Nanobody variants against a bacterial phosphoglycolate phosphatase

The starting design is a nanobody that sits against bacterial phosphoglycolate phosphatase using all three CDR loops and part of its framework. Nothing here is measured: every structure and outcome is a computed prediction.

Target: MPIQIVIFDCDGVMFDTAGINRAYYNRVMTYMGRPEMTEEQFAYVHAHTGDESIAFLFEDERSFREAQAFRQTLDYMEFIPDMVMEPHLKPLIKTLRPRYKTAVVTNRTDTMPAIISEFDLKRDFDMVVTAWDVQNPKPDPEGLIKVLNHFRLSPEEAIYVGDTHVDEAASSAARVTFVAYANPGLNAAYHIHSLDEIRNIVR

Starting binder: EVQLVESGGGLVQPGRSLTLSCAASGFAFALYDMGWYRQAPGKQRELVAAISKSRIRYADSVKGRFTISRDNAKNSIYLQMNSLRPEDTALYYCAAIEDGKSKIYWGQGTQVTVSS

The predicted pose of the binder on its target:
Amino acid sequence: MPIQIVIFDCDGVMFDTAGINRAYYNRVMTYMGRPEMTEEQFAYVHAHTGDESIAFLFEDERSFREAQAFRQTLDYMEFIPDMVMEPHLKPLIKTLRPRYKTAVVTNRTDTMPAIISEFDLKRDFDMVVTAWDVQNPKPDPEGLIKVLNHFRLSPEEAIYVGDTHVDEAASSAARVTFVAYANPGLNAAYHIHSLDEIRNIVR
Amino acid sequence: EVQLVESGGGLVQPGRSLTLSCAASGFAFALYDMGWYRQAPGKQRELVAAISKSRIRYADSVKGRFTISRDNAKNSIYLQMNSLRPEDTALYYCAAIEDGKSKIYWGQGTQVTVSS
């Protein structure tokens, strides 16, 4: 029952990635001589893979291939400095540590260390699990179980904060209490709109 | 269909070198993060080396001895393994993942055995 660790997803929880995702794909639109995405187009792109997004935006095979070729020349690392950190993340972590352990479980690979460095988050987390650290990324529970095993904690001693069905599924499979961030459509024990609300859950 | 085909494994003496290759097809190769994992008998599969567009990462146990590289024109990655030790004996797998996605694609593996 007493919570000992708070585990965070990165995208849509620690950071709002909408702005940089919009900028990234609008770079492709501009190169292809198209107007920037409509809000409807962006809603699709923000919710799907890169391959699915390009297929959605460029239905004709020639345009699809040209857009994918250009996308290969872009470097996502260039967009990381413009990510928007959730305004209560740092204050929350200061309140939680050292009483509570803090961890990240993300499907990001090498961009996660880059984000940690760019935003000076190294001291804020006791453990960071990326997709490189597991055989099976979320929605598989492996990453969450890895965190629990590292700290020798049971699932009942942890909460996981996520914003997608992928996070919901991973949390359910790990039997970890799920906290849904800014997504009322998810099945979760708690629903929050700001990270400062975590303080009321862990007390 | 995503395919990853490893080659270059074999039996070698300690201190010698091998180069592993992985040929990829069925996806936009340059957009994927690529890696080598290994699994020794009785152990869990572990990351050995990873290469993205902008970064290379090595496990501590192989740092300074192994070098990963990629050739986007040939849709291939390589693992140069120098100063091989008996503890490097494992089945070596090529892996591909799009950063932030839920699936790792795996090859069939190529066996490396380091023994006198």

Numbering is sequential along each chain, not by an antibody scheme. CDR1 rests on the target helix bearing Arg71 and Gln72, while CDR3 follows the target's Asn107 to Thr111. Loop and framework side chains surround the target's Trp132. Each trial swaps binder residues in the working design, the best variant so far.

1. Q: Arg57 in CDR2 forms a salt bridge with target Asp133. Would you expect Arg57→Leu to destabilise the complex?
A: No, predicted stability stays about the same. Leucine finds no lasting contact, which suggests the bridge is dispensable. The working design keeps Arg57.

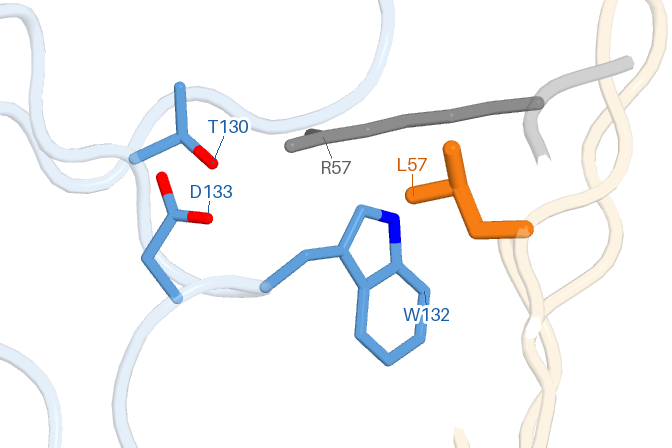
Arg57→Leu near target Trp132 and Asp133, with the old side chain gray, the new one orange and target residues blue. Only one of the repeated predictions is pictured each time, with dashes for its possible hydrogen bonds; a bond that most other predictions lack is treated as absent in the text.

2. Q: Ala50 in CDR2 lies against target Trp132. Is Ala50→Val better, worse or the same for binding?
A: Better, by prediction. Valine touches the same ring, and binder Asp33 gains a hydrogen bond to it. A slightly larger nonpolar group may fit more snugly. Val50 is carried forward.

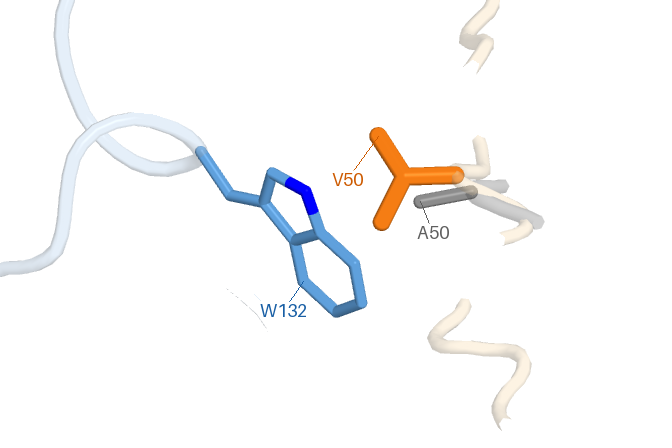
Ala50→Val beside target Trp132.

3. Q: Tyr32 in CDR1 hydrogen-bonds to target Asp51, and Ser52 in CDR2 to target Asp110. Is Tyr32→Phe + Ser52→Glu neutral for binding?
A: No, it is predicted to be very detrimental, and the binder cannot be placed reliably. Phenylalanine lacks the bonding hydroxyl and glutamate brings negative charge toward an aspartate, so either could be responsible. Neither is kept.

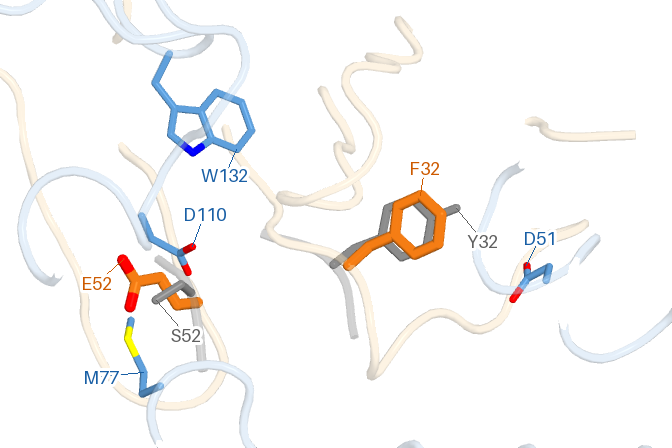
Tyr32→Phe + Ser52→Glu with target Asp51 and Asp110.

4. Q: Tyr32 also leans on its target partner, Asp51. Would you expect Tyr32→Asp to destabilise the complex?
A: Yes, the model predicts a large loss and settles on no convincing arrangement. The swap probably trades a hydrogen bond for repulsion between two acids. Tyr32 stays.

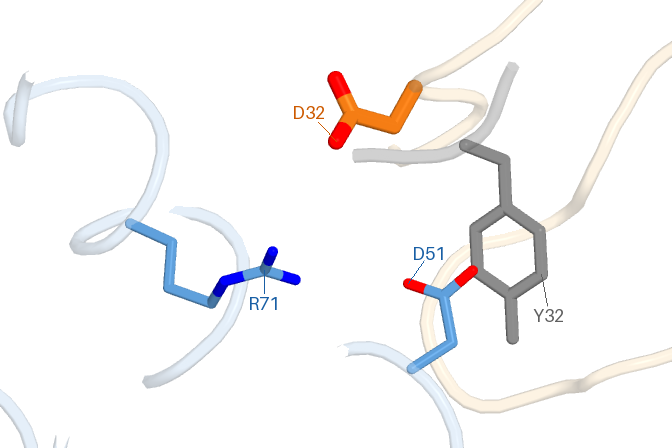
Tyr32→Asp near target Asp51 and Arg71.

5. Q: Glu98 in CDR3 touches target Thr49 and hydrogen-bonds to the backbone of target Gly50. Does Glu98→Lys bind better, worse or the same?
A: Far worse in the prediction, with the binder's placement uncertain. Lysine cannot accept a backbone hydrogen bond as glutamate does, and nearby target Arg71 may repel it. Glu98 stays.

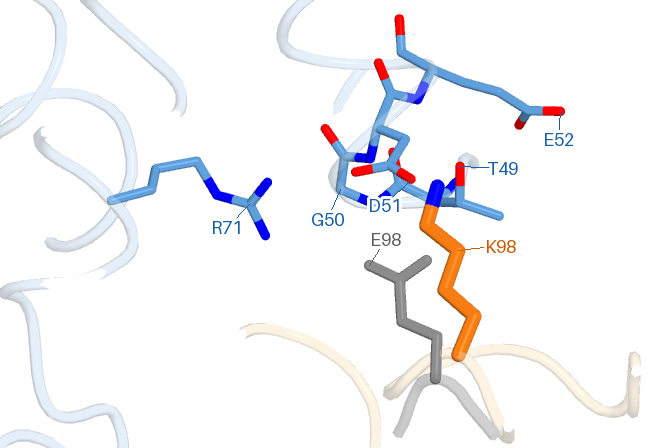
Glu98→Lys laid onto the earlier design's pose, with target Thr49, Gly50 and Arg71.

6. Q: Binder Val50 sits against target Trp132. Is Val50→Trp a neutral change?
A: No, it is computed to be highly detrimental, leaving no trustworthy binding geometry. A site that accepts alanine and valine probably lacks room for a second indole ring. Val50 stays.

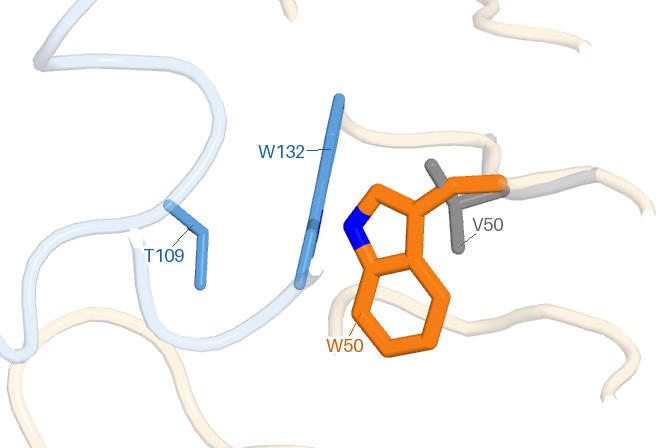
Val50→Trp laid onto the earlier design's pose, with target Thr109 and Trp132.

7. Q: Asp33 in CDR1 hydrogen-bonds to target Thr109 and Trp132, and Asp99 in CDR3 to the target's Thr111 and Thr109 backbone. Would Asp33→Ser + Asp99→Glu destabilise the complex?
A: Yes, severely, the model predicts. Ser33 bonds to target Thr109 and Asp110, and Glu99 gains a salt bridge to target Arg108. However, target Trp132 loses its bond to position 33 and its packing with binder Leu47 and Arg57, which may outweigh those gains. Neither swap can be singled out, and both are dropped.

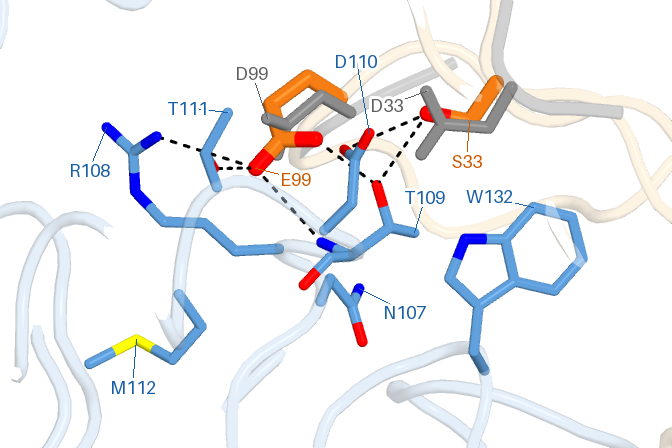
Asp33→Ser + Asp99→Glu with target Arg108, Thr109, Asp110 and Trp132.

8. Q: Lys53 in CDR2 bonds to the target backbone at Gln72 and Leu74, while binder Asp99 holds target Thr109 and Thr111. Is Lys53→Gln + Asp99→His better, worse or the same?
A: Far worse, as modelled, with no dependable placement. Glutamine may fall short of the backbone, or histidine may disrupt aspartate's hydrogen bonds. The working design is unchanged.

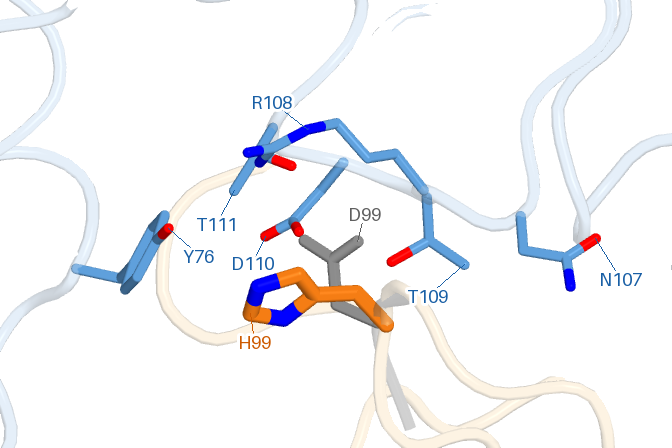
Asp99→His with target Arg108, Thr109 and Thr111.

9. Q: Binder Val50 touches target Trp132, while Lys101 in CDR3 lies against target His48 and Thr49, bonding to the His48 backbone. Is Val50→Ala + Lys101→Ser neutral?
A: No, it is predicted to be beneficial, and both swaps are carried forward. Ala50 still meets Trp132, though binder Asp33 loses its bond there. Ser101 only grazes the target, but binder Glu98 gains a hydrogen bond to target Thr49, and binder Tyr37 one to the target's Val134 backbone. Ser101 is now the only difference from the start, so it probably supplies the gain, perhaps by giving its neighbours room.

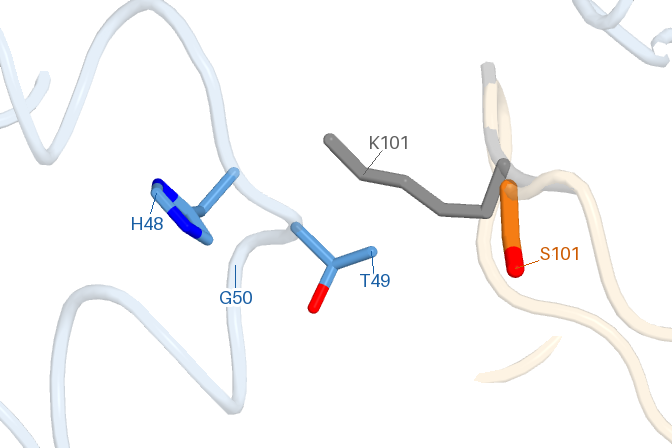
Lys101→Ser beside target His48, Thr49 and Gly50.

10. Q: Binder Asp33 bonds to target Thr109 near acidic Asp110, and Gly100 in CDR3 pairs backbone to backbone with target Asn107. Would Asp33→Asn + Gly100→Phe destabilise the complex?
A: No, computed stability is about the same. Both bonds survive and Phe100 reaches target Asp11 and Arg108, but binder Asp99 loses some contact. Gains and losses may cancel, and neither swap is kept.

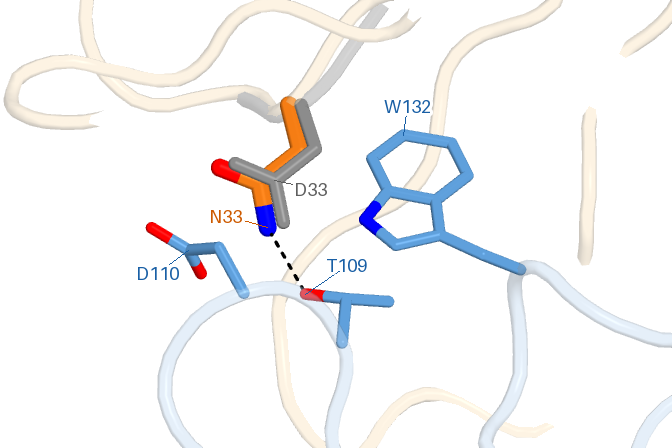
Asp33→Asn with target Thr109, Asp110 and Trp132.

11. Q: Met34 in CDR1 just brushes target Trp132, which binder Ala50 contacts directly. Is Met34→Tyr + Ala50→Phe better, worse or the same?
A: Far worse, by prediction, and no credible complex emerges. Crowding at position 50 would agree with trial 6, though tyrosine could also disturb the nanobody's core. Both are dropped.

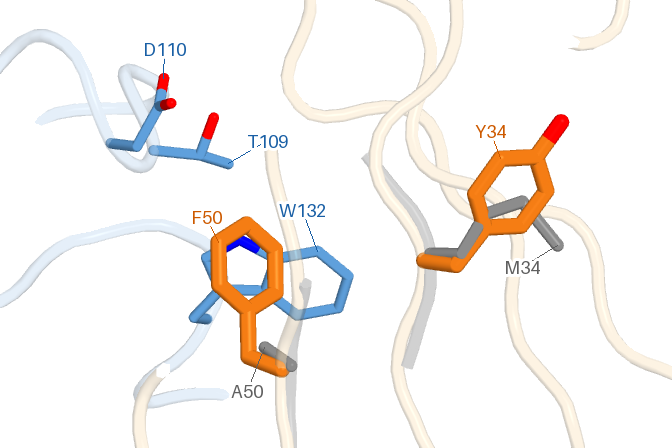
Met34→Tyr + Ala50→Phe laid onto the earlier design's pose, with target Thr109 and Trp132.

12. Q: Binder Gly100 holds target Asn107 through its backbone. Is Gly100→Tyr neutral for binding?
A: No, the predicted harm is large. Tyrosine meets target Arg108, but the Asn107 bond goes, as does binder Glu98's bond to target Thr49. Size alone seems an insufficient explanation, since phenylalanine is tolerated alongside Asn33; the extra hydroxyl may be hard to house. Gly100 stays.

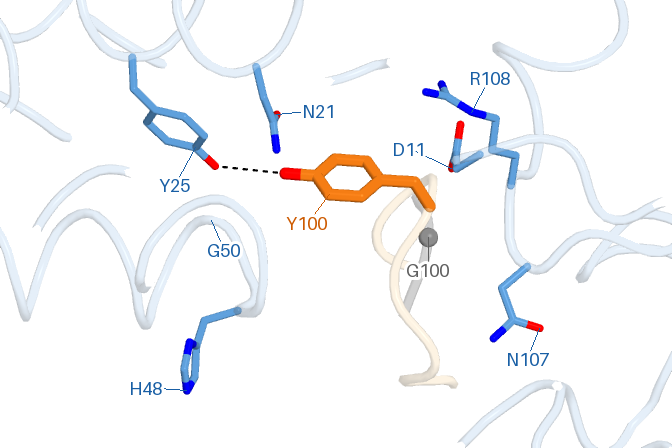
Gly100→Tyr with target Asp11, Asn107 and Arg108.

13. Q: Leu31 in CDR1 rests on target Arg71 and Gln72. Binder Glu98 now bonds to target Thr49, Gly50 and Asp51 and forms a salt bridge with Arg71. Would Leu31→Asp + Glu98→Asp destabilise the complex?
A: Yes, greatly, according to the model. Asp31 gains bonds to target Tyr24 and Arg71 but gives up leucine's packing, and Asp98 seems too short to sustain glutamate's network. Either loss could matter, and neither swap is kept.

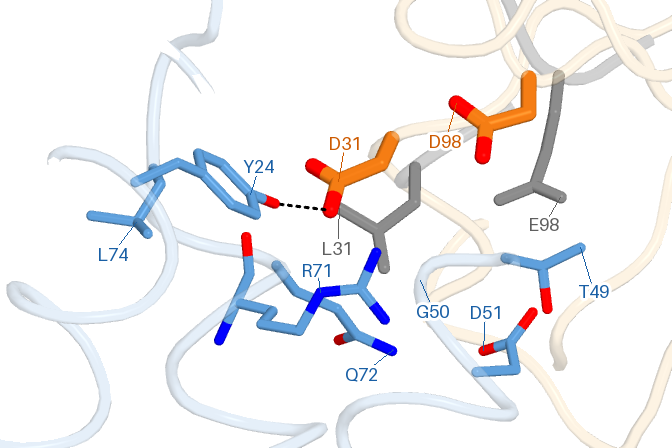
Leu31→Asp + Glu98→Asp with target Tyr24, Gly50 and Arg71.

14. Q: Binder Arg57 still pairs with target Asp133. Is Arg57→Tyr better, worse or the same?
A: About the same in predicted binding. Like leucine, tyrosine has no consistent partner, again suggesting that this salt bridge contributes little. Arg57 stays.

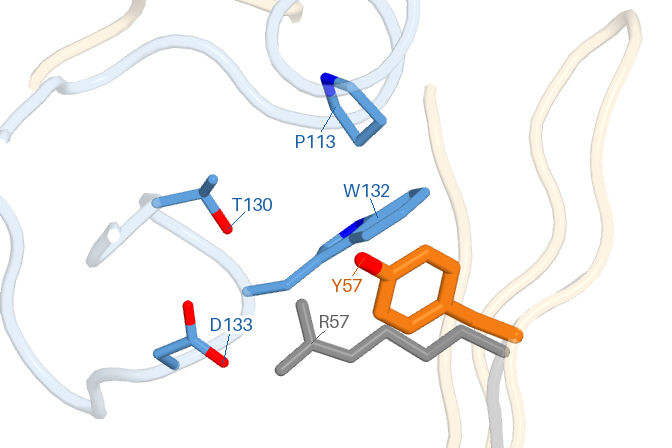
Arg57→Tyr near target Trp132 and Asp133.

15. Q: Binder Glu98 links the target's Thr49 to Asp51 stretch with Arg71, and binder Gly100 bonds to target Asn107. Is Glu98→Tyr + Gly100→Asn neutral?
A: Yes, roughly neutral as computed. Tyr98 lies on target Gly50 and hydrogen-bonds to Arg71, while Asn100 keeps the backbone bond and adds one to target Asp11. These contacts may compensate for glutamate's. The working design is unchanged.

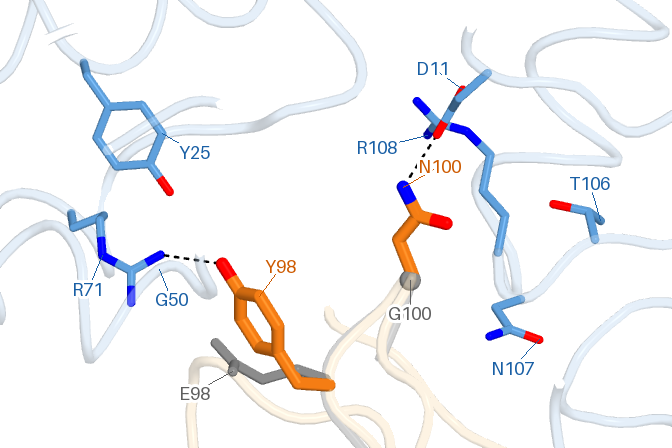
Glu98→Tyr + Gly100→Asn with target Asp11, Gly50, Arg71 and Asn107.

16. Q: Ala28 in CDR1 scarcely reaches target Gln68 and Gln72. Would you expect Ala28→Asp to destabilise the complex?
A: No, the complex is predicted to be stabilised. Aspartate settles against Gln68 and hydrogen-bonds to it, apparently outweighing the like charge of nearby target Asp51. Asp28 is carried forward.

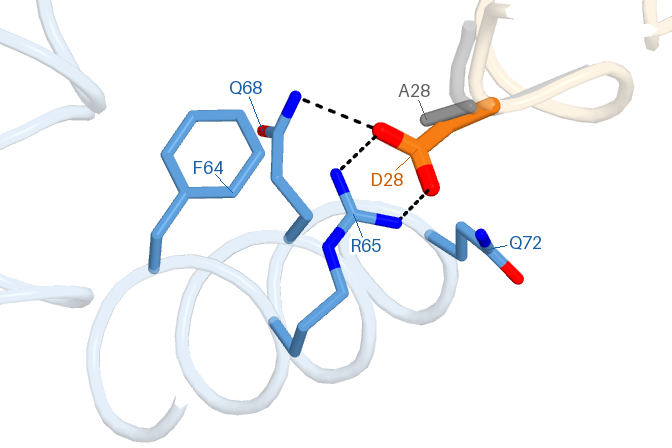
Ala28→Asp beside target Gln68 and Gln72.

17. Q: Binder Arg57 pairs with target Asp133, and binder Gly100 with target Asn107. Is Arg57→Trp + Gly100→Asn better, worse or the same?
A: Worse, the model predicts. Trp57 makes no stable contact, while Asn100 bonds to target Asp11 and Asn107. Similar changes are tolerated in earlier trials, so the contacts do not explain this decline. Both swaps are dropped.

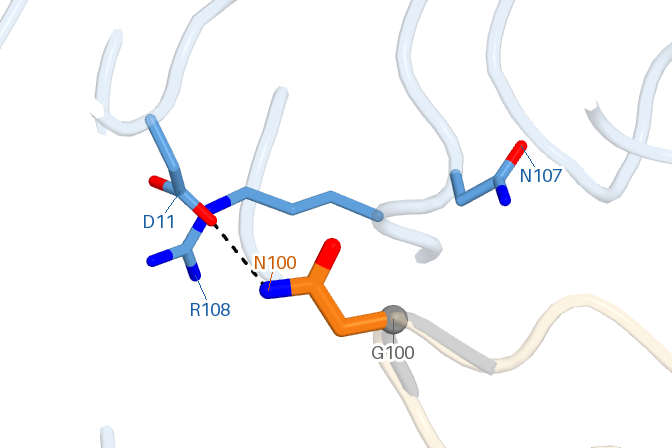
Gly100→Asn with target Asp11, Asn107 and Arg108.

18. Q: Ile97 in CDR3 presses against target Thr109. Is Ile97→Met neutral for binding?
A: Yes, it is predicted to be about neutral. Methionine keeps that contact and reaches target Ala131, while binder Tyr37 loses its bond to target Val134. Either nonpolar side chain seems adequate, and Ile97 stays.

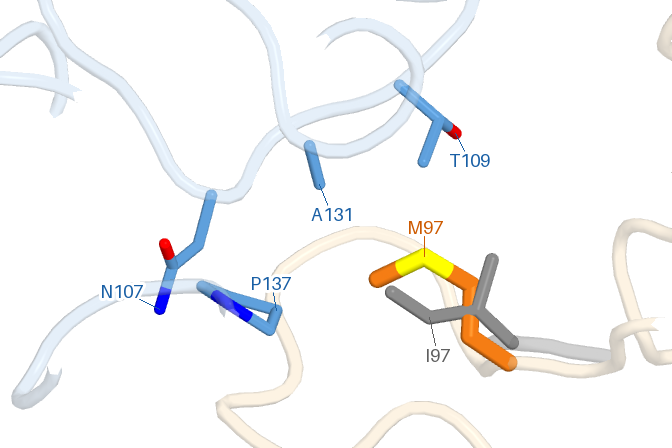
Ile97→Met with target Thr109 and Ala131.

The best design overall comes from trial 16. It differs from the start by Ala28→Asp + Lys101→Ser and ranks far above it, with a confidently predicted interface.

Final binder: EVQLVESGGGLVQPGRSLTLSCAASGFDFALYDMGWYRQAPGKQRELVAAISKSRIRYADSVKGRFTISRDNAKNSIYLQMNSLRPEDTALYYCAAIEDGSSKIYWGQGTQVTVSS

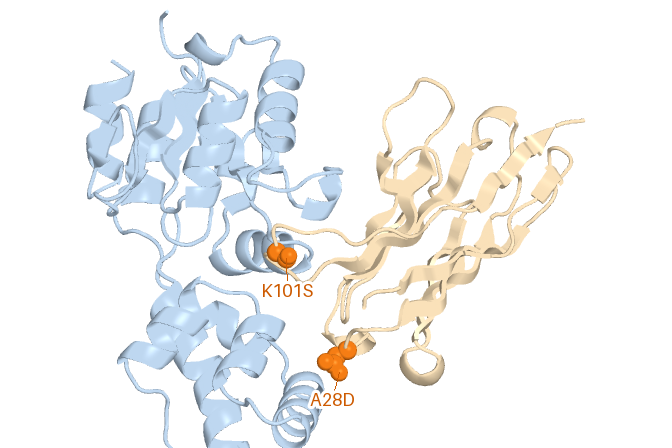
The final complex, target pale blue and binder pale orange, with the changed side chains Asp28 and Ser101 as orange spheres.

What does this target want from a binder? The predictions favor well-placed hydrogen bonds: binder Asp28 to target Gln68, Tyr32 to target Asp51, and a long acceptor such as Glu98 between target Thr49 and Arg71. They also favor a small residue at 101 and a backbone at 100 that stays paired with target Asn107. Binder Leu31, Asp33, Ser52, Lys53 and Asp99 carry further contacts, though each is changed only in a pair. Against target Trp132, position 50 suits a small nonpolar side chain, while positions 57 and 97 allow some variety.

The predictions argue against aromatic bulk at 50, aspartate at 32, lysine at 98 and tyrosine at 100. They also suggest that a new salt bridge is poor compensation when existing packing and hydrogen bonds are lost.